Student: What surface does this nanobody cover on its target, a blue (type 1) copper domain-containing protein from Candidatus Nitrosocosmicus sp. SS?

The target is: MIVGPIQNANSQSADTIANHAVVDNRGITNKVSNNSSVIEGVTVRIVPGATLLTDTAYNPNPIKIMRGQTVLWLNEDSGFHTVTSGGVNDPNSGILFDSGLTGPTMLSSKGKTFSYQFNVPGEFPYYCILHPGMVGTVTVT

The starting nanobody is: QVQLQESGGGLVQAGGSLRLSCAVSGITGDVDIYYWYRQAPGKQRELVAIILRNGRTDYADSAKGRFTISRDNTKNTVYLQMDNLKPEDTAVYYCNAYAEGGQYWGQGTQVTVSS

Predicted complex (target, then binder):
Amino acid sequence: MIVGPIQNANSQSADTIANHAVVDNRGITNKVSNNSSVIEGVTVRIVPGATLLTDTAYNPNPIKIMRGQTVLWLNEDSGFHTVTSGGVNDPNSGILFDSGLTGPTMLSSKGKTFSYQFNVPGEFPYYCILHPGMVGTVTVT
Amino acid sequence: QVQLQESGGGLVQAGGSLRLSCAVSGITGDVDIYYWYRQAPGKQRELVAIILRNGRTDYADSAKGRFTISRDNTKNTVYLQMDNLKPEDTAVYYCNAYAEGGQYWGQGTQVTVSS
């Protein structure tokens, strides 16, 4: 069993807007101190029409990051989705990270975000619990 | 062919209870995840409750504390026990199941809560 990252969950700084500076735009790129080489690699989008897709509903997929980096998922679809660790038949589904079906980090509509910092190397599959055919993987080195 | 059949809807006075059922046929194994959704007139369909194969459940805030989802895998059936019903629970309730790599909808059952 891989030891899950000891995380301080991000919660929603989203002050929606990350506001402060960030909101300066969508924050798609300078989120967490990313380095330039992975600017696209630290944001994963849930694409419009995701419910009809499988391994392309989360883009990019897989996403490759280094330990210590944070991935931000941005819902660009109009529907409700999740980022739930594990897989549909995994007894540990959601234990490492879960954007959830309630609460401030839920990806209930377009523009909502969820973040998680990955501190342990490994492969971390995840899926949408509402649309289990939507699957992705974070690869951490 | 996978089919979902809801039953148990009807008219009930506020404060009353109903139990919805949804039986799944046309599959050979267990359903992975069952969902209940509802759609009131003029509103978007919304998730009410979810139950996974391992028994984990989750609920929308509007349902917490009053509704209980459960499943009987020997009958491929999901249930929604709805207690302390309120007029705002009036809606068509749909079951949905993810099984064998596909996701399937029932046709819905009407629940009407009168004051």

Tutor: It covers a patch made mostly of loops, mixing hydrophobic side chains with polar and acidic ones. Every structure and binding outcome here is a computed prediction, with nothing measured in an experiment. Residues are numbered sequentially along each chain, without an antibody numbering scheme.

Student: The starting design is the current lead, then. What does Y35T, in the binder's CDR1, do?

Tutor: It is predicted to weaken binding greatly. Tyr35 hydrogen-bonds to the target's Ile129 backbone and rests against its Leu130. Threonine, probably too short to reach, keeps no steady contact, and new hydrogen bonds elsewhere don't compensate.

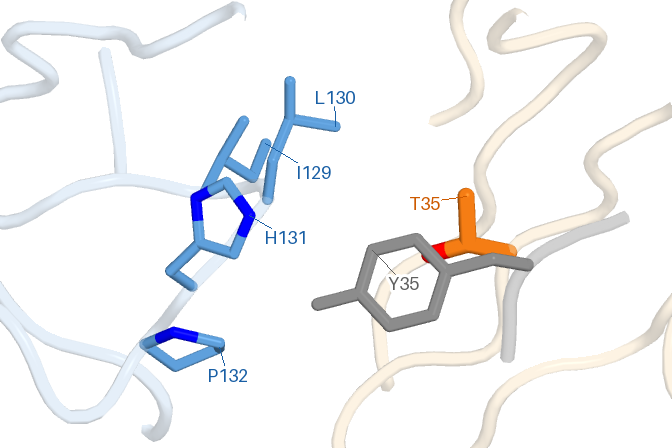
Y35T is shown with the old side chain gray, the new one orange, and target residues including Ile129 and Leu130 blue. Throughout, dashed lines are the polar contacts of just the one model drawn; the text counts only contacts that most of the models share.

Student: What about D32K, also in CDR1?

Tutor: This substitution is also predicted to weaken binding sharply. Asp32 touches target Val88. Lysine keeps that contact and adds target Asn89, so the contacts don't explain the loss.

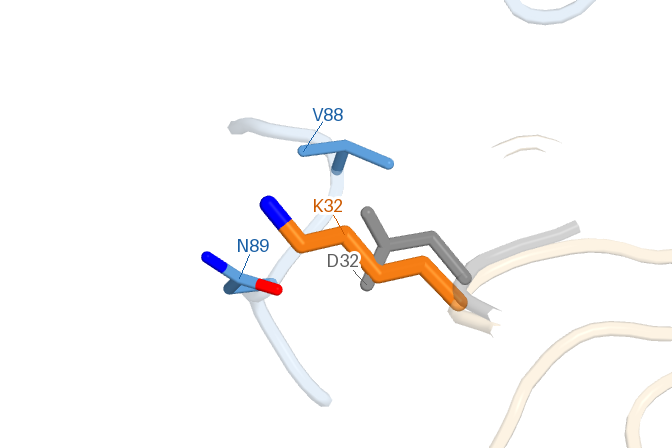
D32K is shown beside target Val88 and Asn89.

Student: And Q103Y, in CDR3?

Tutor: It is predicted to weaken binding. Gln103 hydrogen-bonds to the target's Leu130 backbone. Tyrosine instead bonds to the target's Ile129 backbone and meets its Val88, Tyr127 and Pro132. However, the nanobody sits differently, so these contacts may come at the expense of a better overall fit.

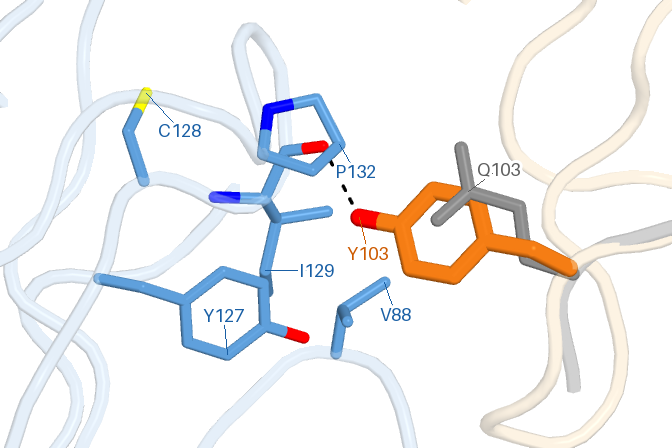
Q103Y appears near target Val88, Tyr127, Ile129 and Pro132, with the old binder laid onto the new pose.

Student: Suppose a variant combines Y35H in CDR1 with Y98M in CDR3.

Tutor: The pair is predicted to weaken binding greatly. It replaces both the tyrosine at target Ile129 and Leu130 and the one lying against target Val88 and Pro132. The variant cannot be placed reliably, so its contacts are unknown, and neither substitution can be blamed alone.

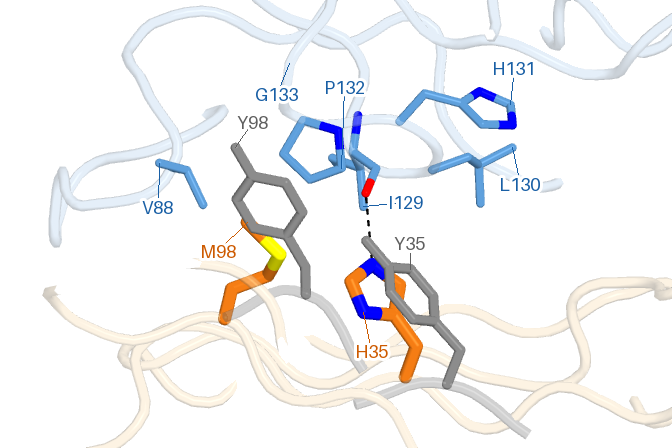
Y35H and Y98M are drawn with target Val88, Ile129, Leu130 and Pro132.

Student: How does R56K, in CDR2, fare?

Tutor: It is predicted to leave binding about the same. Arg56 forms a salt bridge with target Asp98 and a hydrogen bond to the target's Ser93 backbone. Lysine only grazes Ser93, though its positive charge may still suit the nearby acid. The current lead keeps arginine.

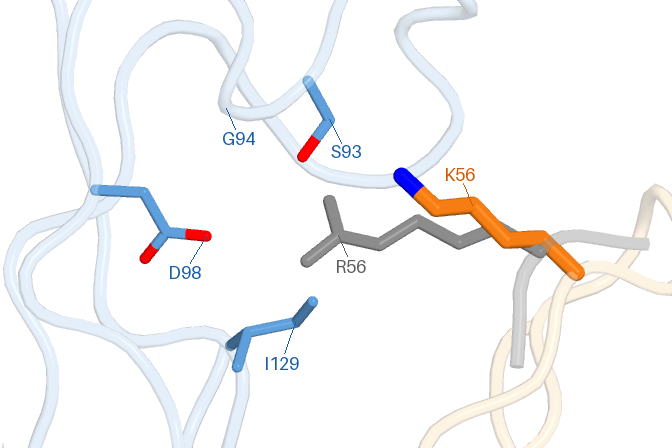
R56K is shown near target Ser93 and Asp98.

Student: And R56T at the same position?

Tutor: That is predicted to weaken binding substantially, and no dependable bound arrangement emerges. Threonine lacks the length and charge that arginine brings to target Asp98. Lysine retains much of both, which may explain the difference.

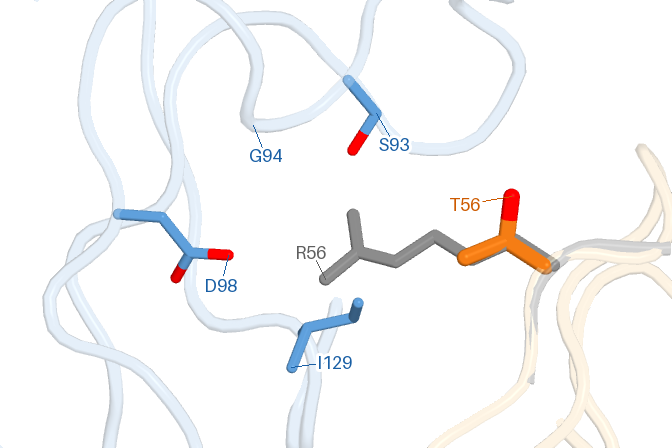
R56T appears near target Ser93 and Asp98, with the variant laid onto the earlier design's pose.

Student: What happens with D58Y, in CDR2?

Tutor: It is predicted to strengthen binding, and this variant becomes the current lead. Asp58 touches target Leu101, whereas tyrosine lies across the target's Asp98, Leu101 and Ile129 and hydrogen-bonds to Asp98. Plausibly it helps both to cover hydrophobic surface and to remove a negative charge near another. Elsewhere, binder Ile33, Ile50 and Asn54 gain contacts, while Gln103 loses its hydrogen bond.

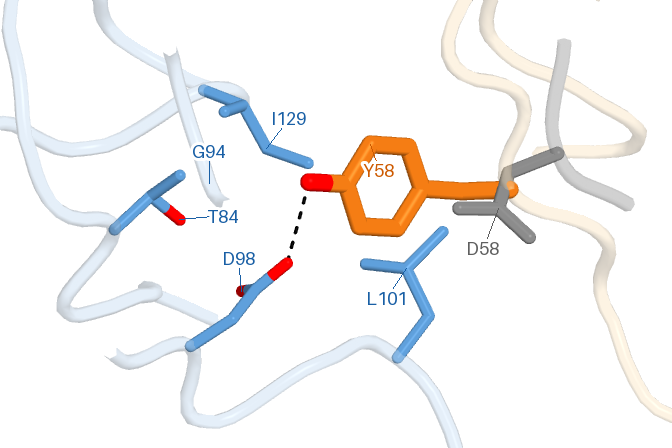
D58Y is drawn with target Asp98, Leu101 and Ile129.

Student: With Tyr58 carried forward, what does R56L do?

Tutor: The substitution is predicted to weaken binding. In the current lead, Arg56 bonds to the target's Gly94 backbone and pairs with its Asp98. Leucine's side chain can do neither and merely brushes target Ser93, again suggesting that positive charge suits this spot. Binder Ile50 and Asn54 lose contacts too.

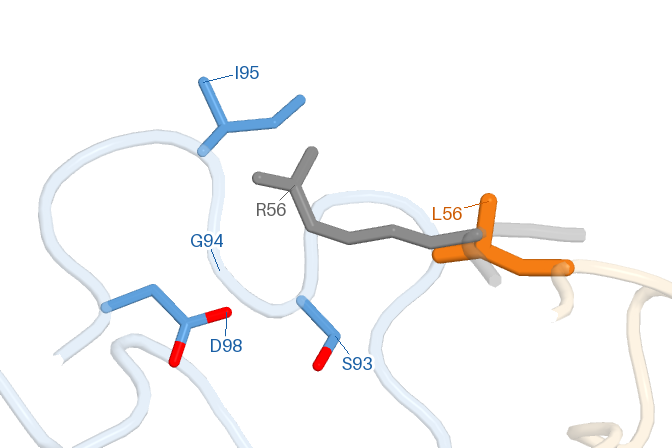
R56L is shown beside target Ser93, Gly94 and Asp98.

Student: What about Y98F, in the binder's CDR3?

Tutor: Removing that hydroxyl is predicted to weaken binding. Either ring sits against target Val88 and Pro132, so the local contacts offer no explanation. Farther away, binder Asn54 loses a hydrogen bond to the target's Ser93 backbone, while binder Gln103 regains its own.

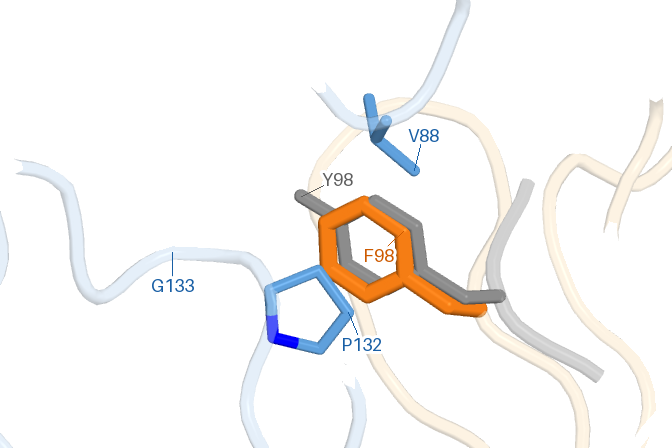
Y98F is drawn with target Val88 and Pro132.

Student: And N54Y, in CDR2?

Tutor: This one is predicted to strengthen binding, and it joins Tyr58 in the current lead. Asn54 hydrogen-bonds to the target backbone at Pro91 and Ser93. Tyrosine gives up those bonds to lie along the target's Asn89, Asp90 and Pro91, and binder Gln103 recovers its hydrogen bond. Aromatic rings often stack well on proline, which may account for the gain.

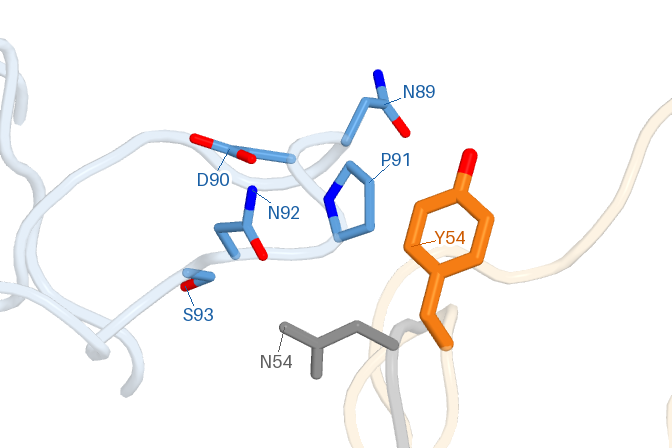
N54Y appears alongside target Asn89, Asp90, Pro91 and Ser93.

Student: What if D32K in CDR1 comes together with R53L in CDR2?

Tutor: Together they are predicted to strengthen binding, and both enter the current lead. Lys32 keeps the contact with target Val88 and hydrogen-bonds to target Asn89, previously the partner of binder Arg53. Leu53 only skims those target residues. Binder Arg56 also gains a bond to the target's Gly94 backbone, while Gln103 loses its bond again.

Since D32K alone fares badly, perhaps lysine works once a competing positive charge is gone. But the current lead has also changed at positions 54 and 58, and no variant isolates R53L, so neither substitution earns sole credit.

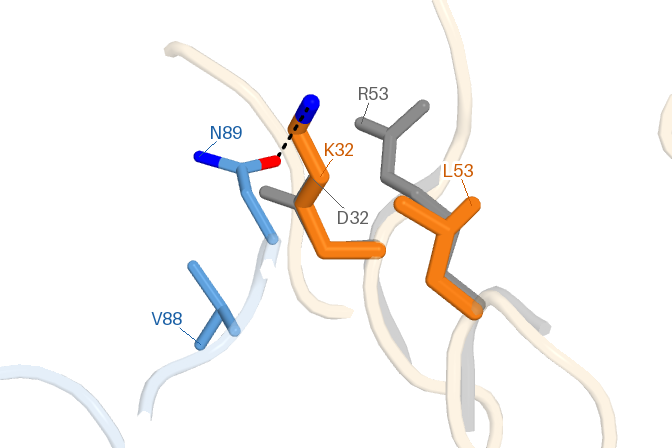
D32K and R53L are shown with target Val88 and Asn89.

Student: How does L52F, in CDR2, compare with that lead?

Tutor: It is predicted to weaken binding. Leu52 lightly touches target Ser93, Tyr127 and Ile129. Phenylalanine presses on Ile129, but despite some gains elsewhere, binder Lys32, Ile33 and Ile50 lose their respective interactions with target Asn89, Pro132 and Leu101. The larger ring may displace its neighbours.

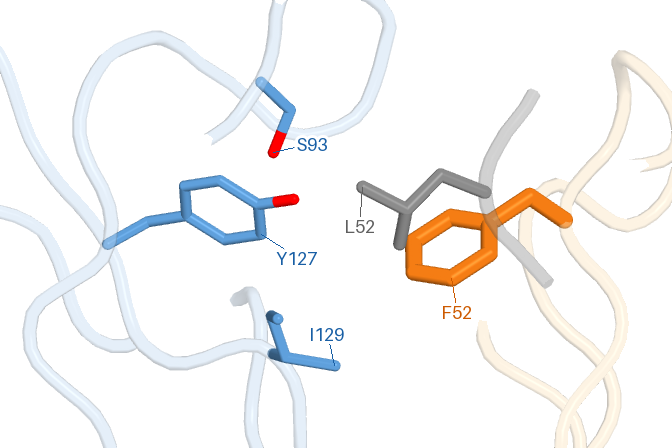
L52F is drawn near target Ser93, Tyr127 and Ile129.

Student: And I33V, in CDR1?

Tutor: That too is predicted to weaken binding. Ile33 rests on target Pro132, while valine, a carbon smaller, scarcely reaches the target's Val88, Ile129 or Pro132. It probably leaves this hydrophobic spot underfilled.

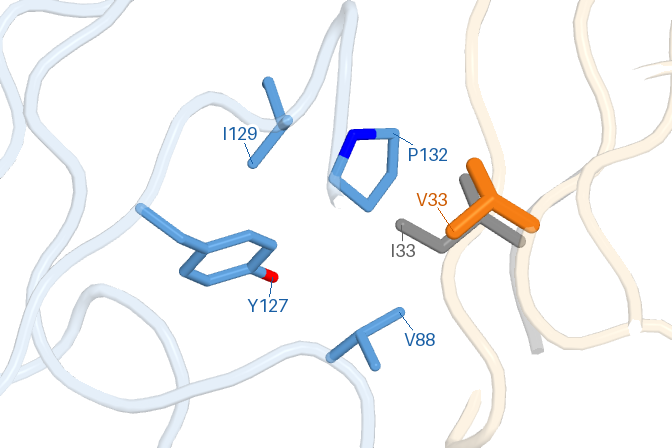
I33V is shown with target Val88, Ile129 and Pro132.

Student: What do R56Y and Y59I, both in CDR2, do together?

Tutor: They are predicted to weaken binding severely. Arg56's bonds to target Gly94 and Asp98 vanish, as does Tyr59's faint contact with target Leu101 and Thr102. Neither replacement engages the target steadily, and binder Tyr58 loses hold of Asp98 too. Losing arginine is a likely contributor, given the other variants there, but Y59I's share is unknown.

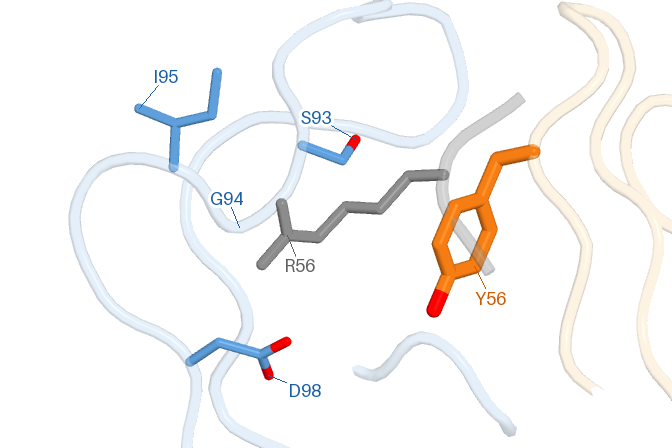
R56Y appears near target Gly94 and Asp98.

Student: What about Y54S, in CDR2?

Tutor: Serine there is predicted to weaken binding. Tyr54 covers target Asp90 and Pro91, whereas serine reaches only Pro91. As with asparagine, the comparison suggests that a broad ring suits this loop better than a small polar group.

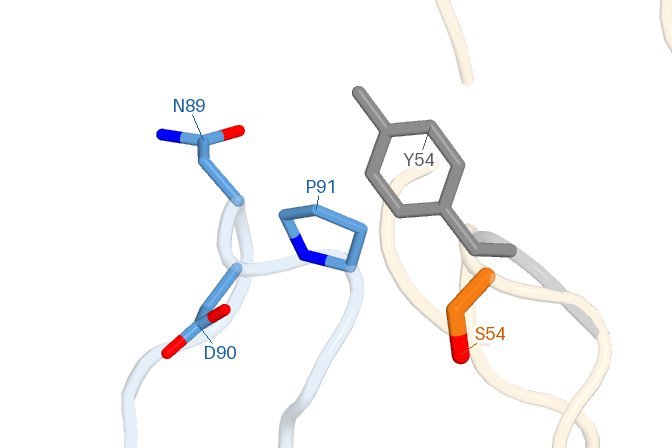
Y54S is drawn beside target Asp90 and Pro91.

Student: And Y58F, in the same binder loop?

Tutor: It is predicted to weaken binding. Phenylalanine still meets target Leu101 and Ile129 but loses target Asp98, hydrogen bond included. Binder Arg56 and Lys64 also lose hydrogen bonds, and Ile50 slips off target Ile129. Tyrosine's hydroxyl therefore seems to contribute beyond the ring itself.

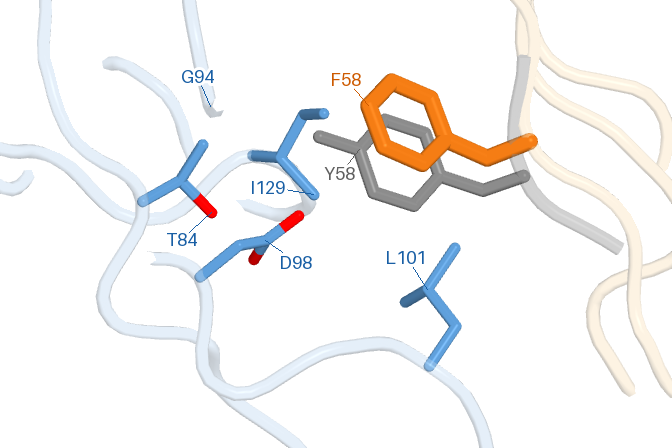
Y58F is shown with target Asp98, Leu101 and Ile129.

Student: Which design comes out best overall?

Tutor: The one carrying D32K, R53L, N54Y and D58Y. It is predicted to bind far more strongly than the start, and its interface is modelled with confidence.

Its sequence is: QVQLQESGGGLVQAGGSLRLSCAVSGITGDVKIYYWYRQAPGKQRELVAIILLYGRTYYADSAKGRFTISRDNTKNTVYLQMDNLKPEDTAVYYCNAYAEGGQYWGQGTQVTVSS

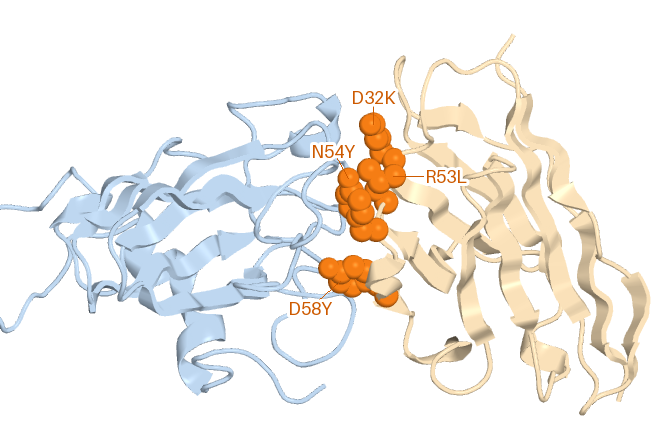
The whole final complex shows the target pale blue and the binder pale orange, with side chains that differ from the start as orange spheres.

Student: So what does this target want from a binder?

Tutor: The predictions favor tyrosines that cover its loops. Binder Tyr35 and Tyr58 combine packing with hydrogen bonds, to the target's Ile129 backbone and Asp98 respectively. Binder Tyr54 lies over target Asp90 and Pro91, and binder Tyr98 over target Val88 and Pro132. Aliphatic side chains fill in, with binder Ile33 on target Pro132, and binder Leu47 and Ile50 on target Leu101, though those last two positions are never varied.

They also favor a long, positively charged side chain at binder position 56, facing target Asp98. Lysine at 32, bonding to target Asn89, is favored only in the design that also has Leu53, Tyr54 and Tyr58.

They argue against shrinking binder positions 33, 35 or 54, removing the charge at 56, dropping the hydroxyl at 58 or 98, and introducing phenylalanine at 52 or tyrosine at 103, even though those rings make new contacts.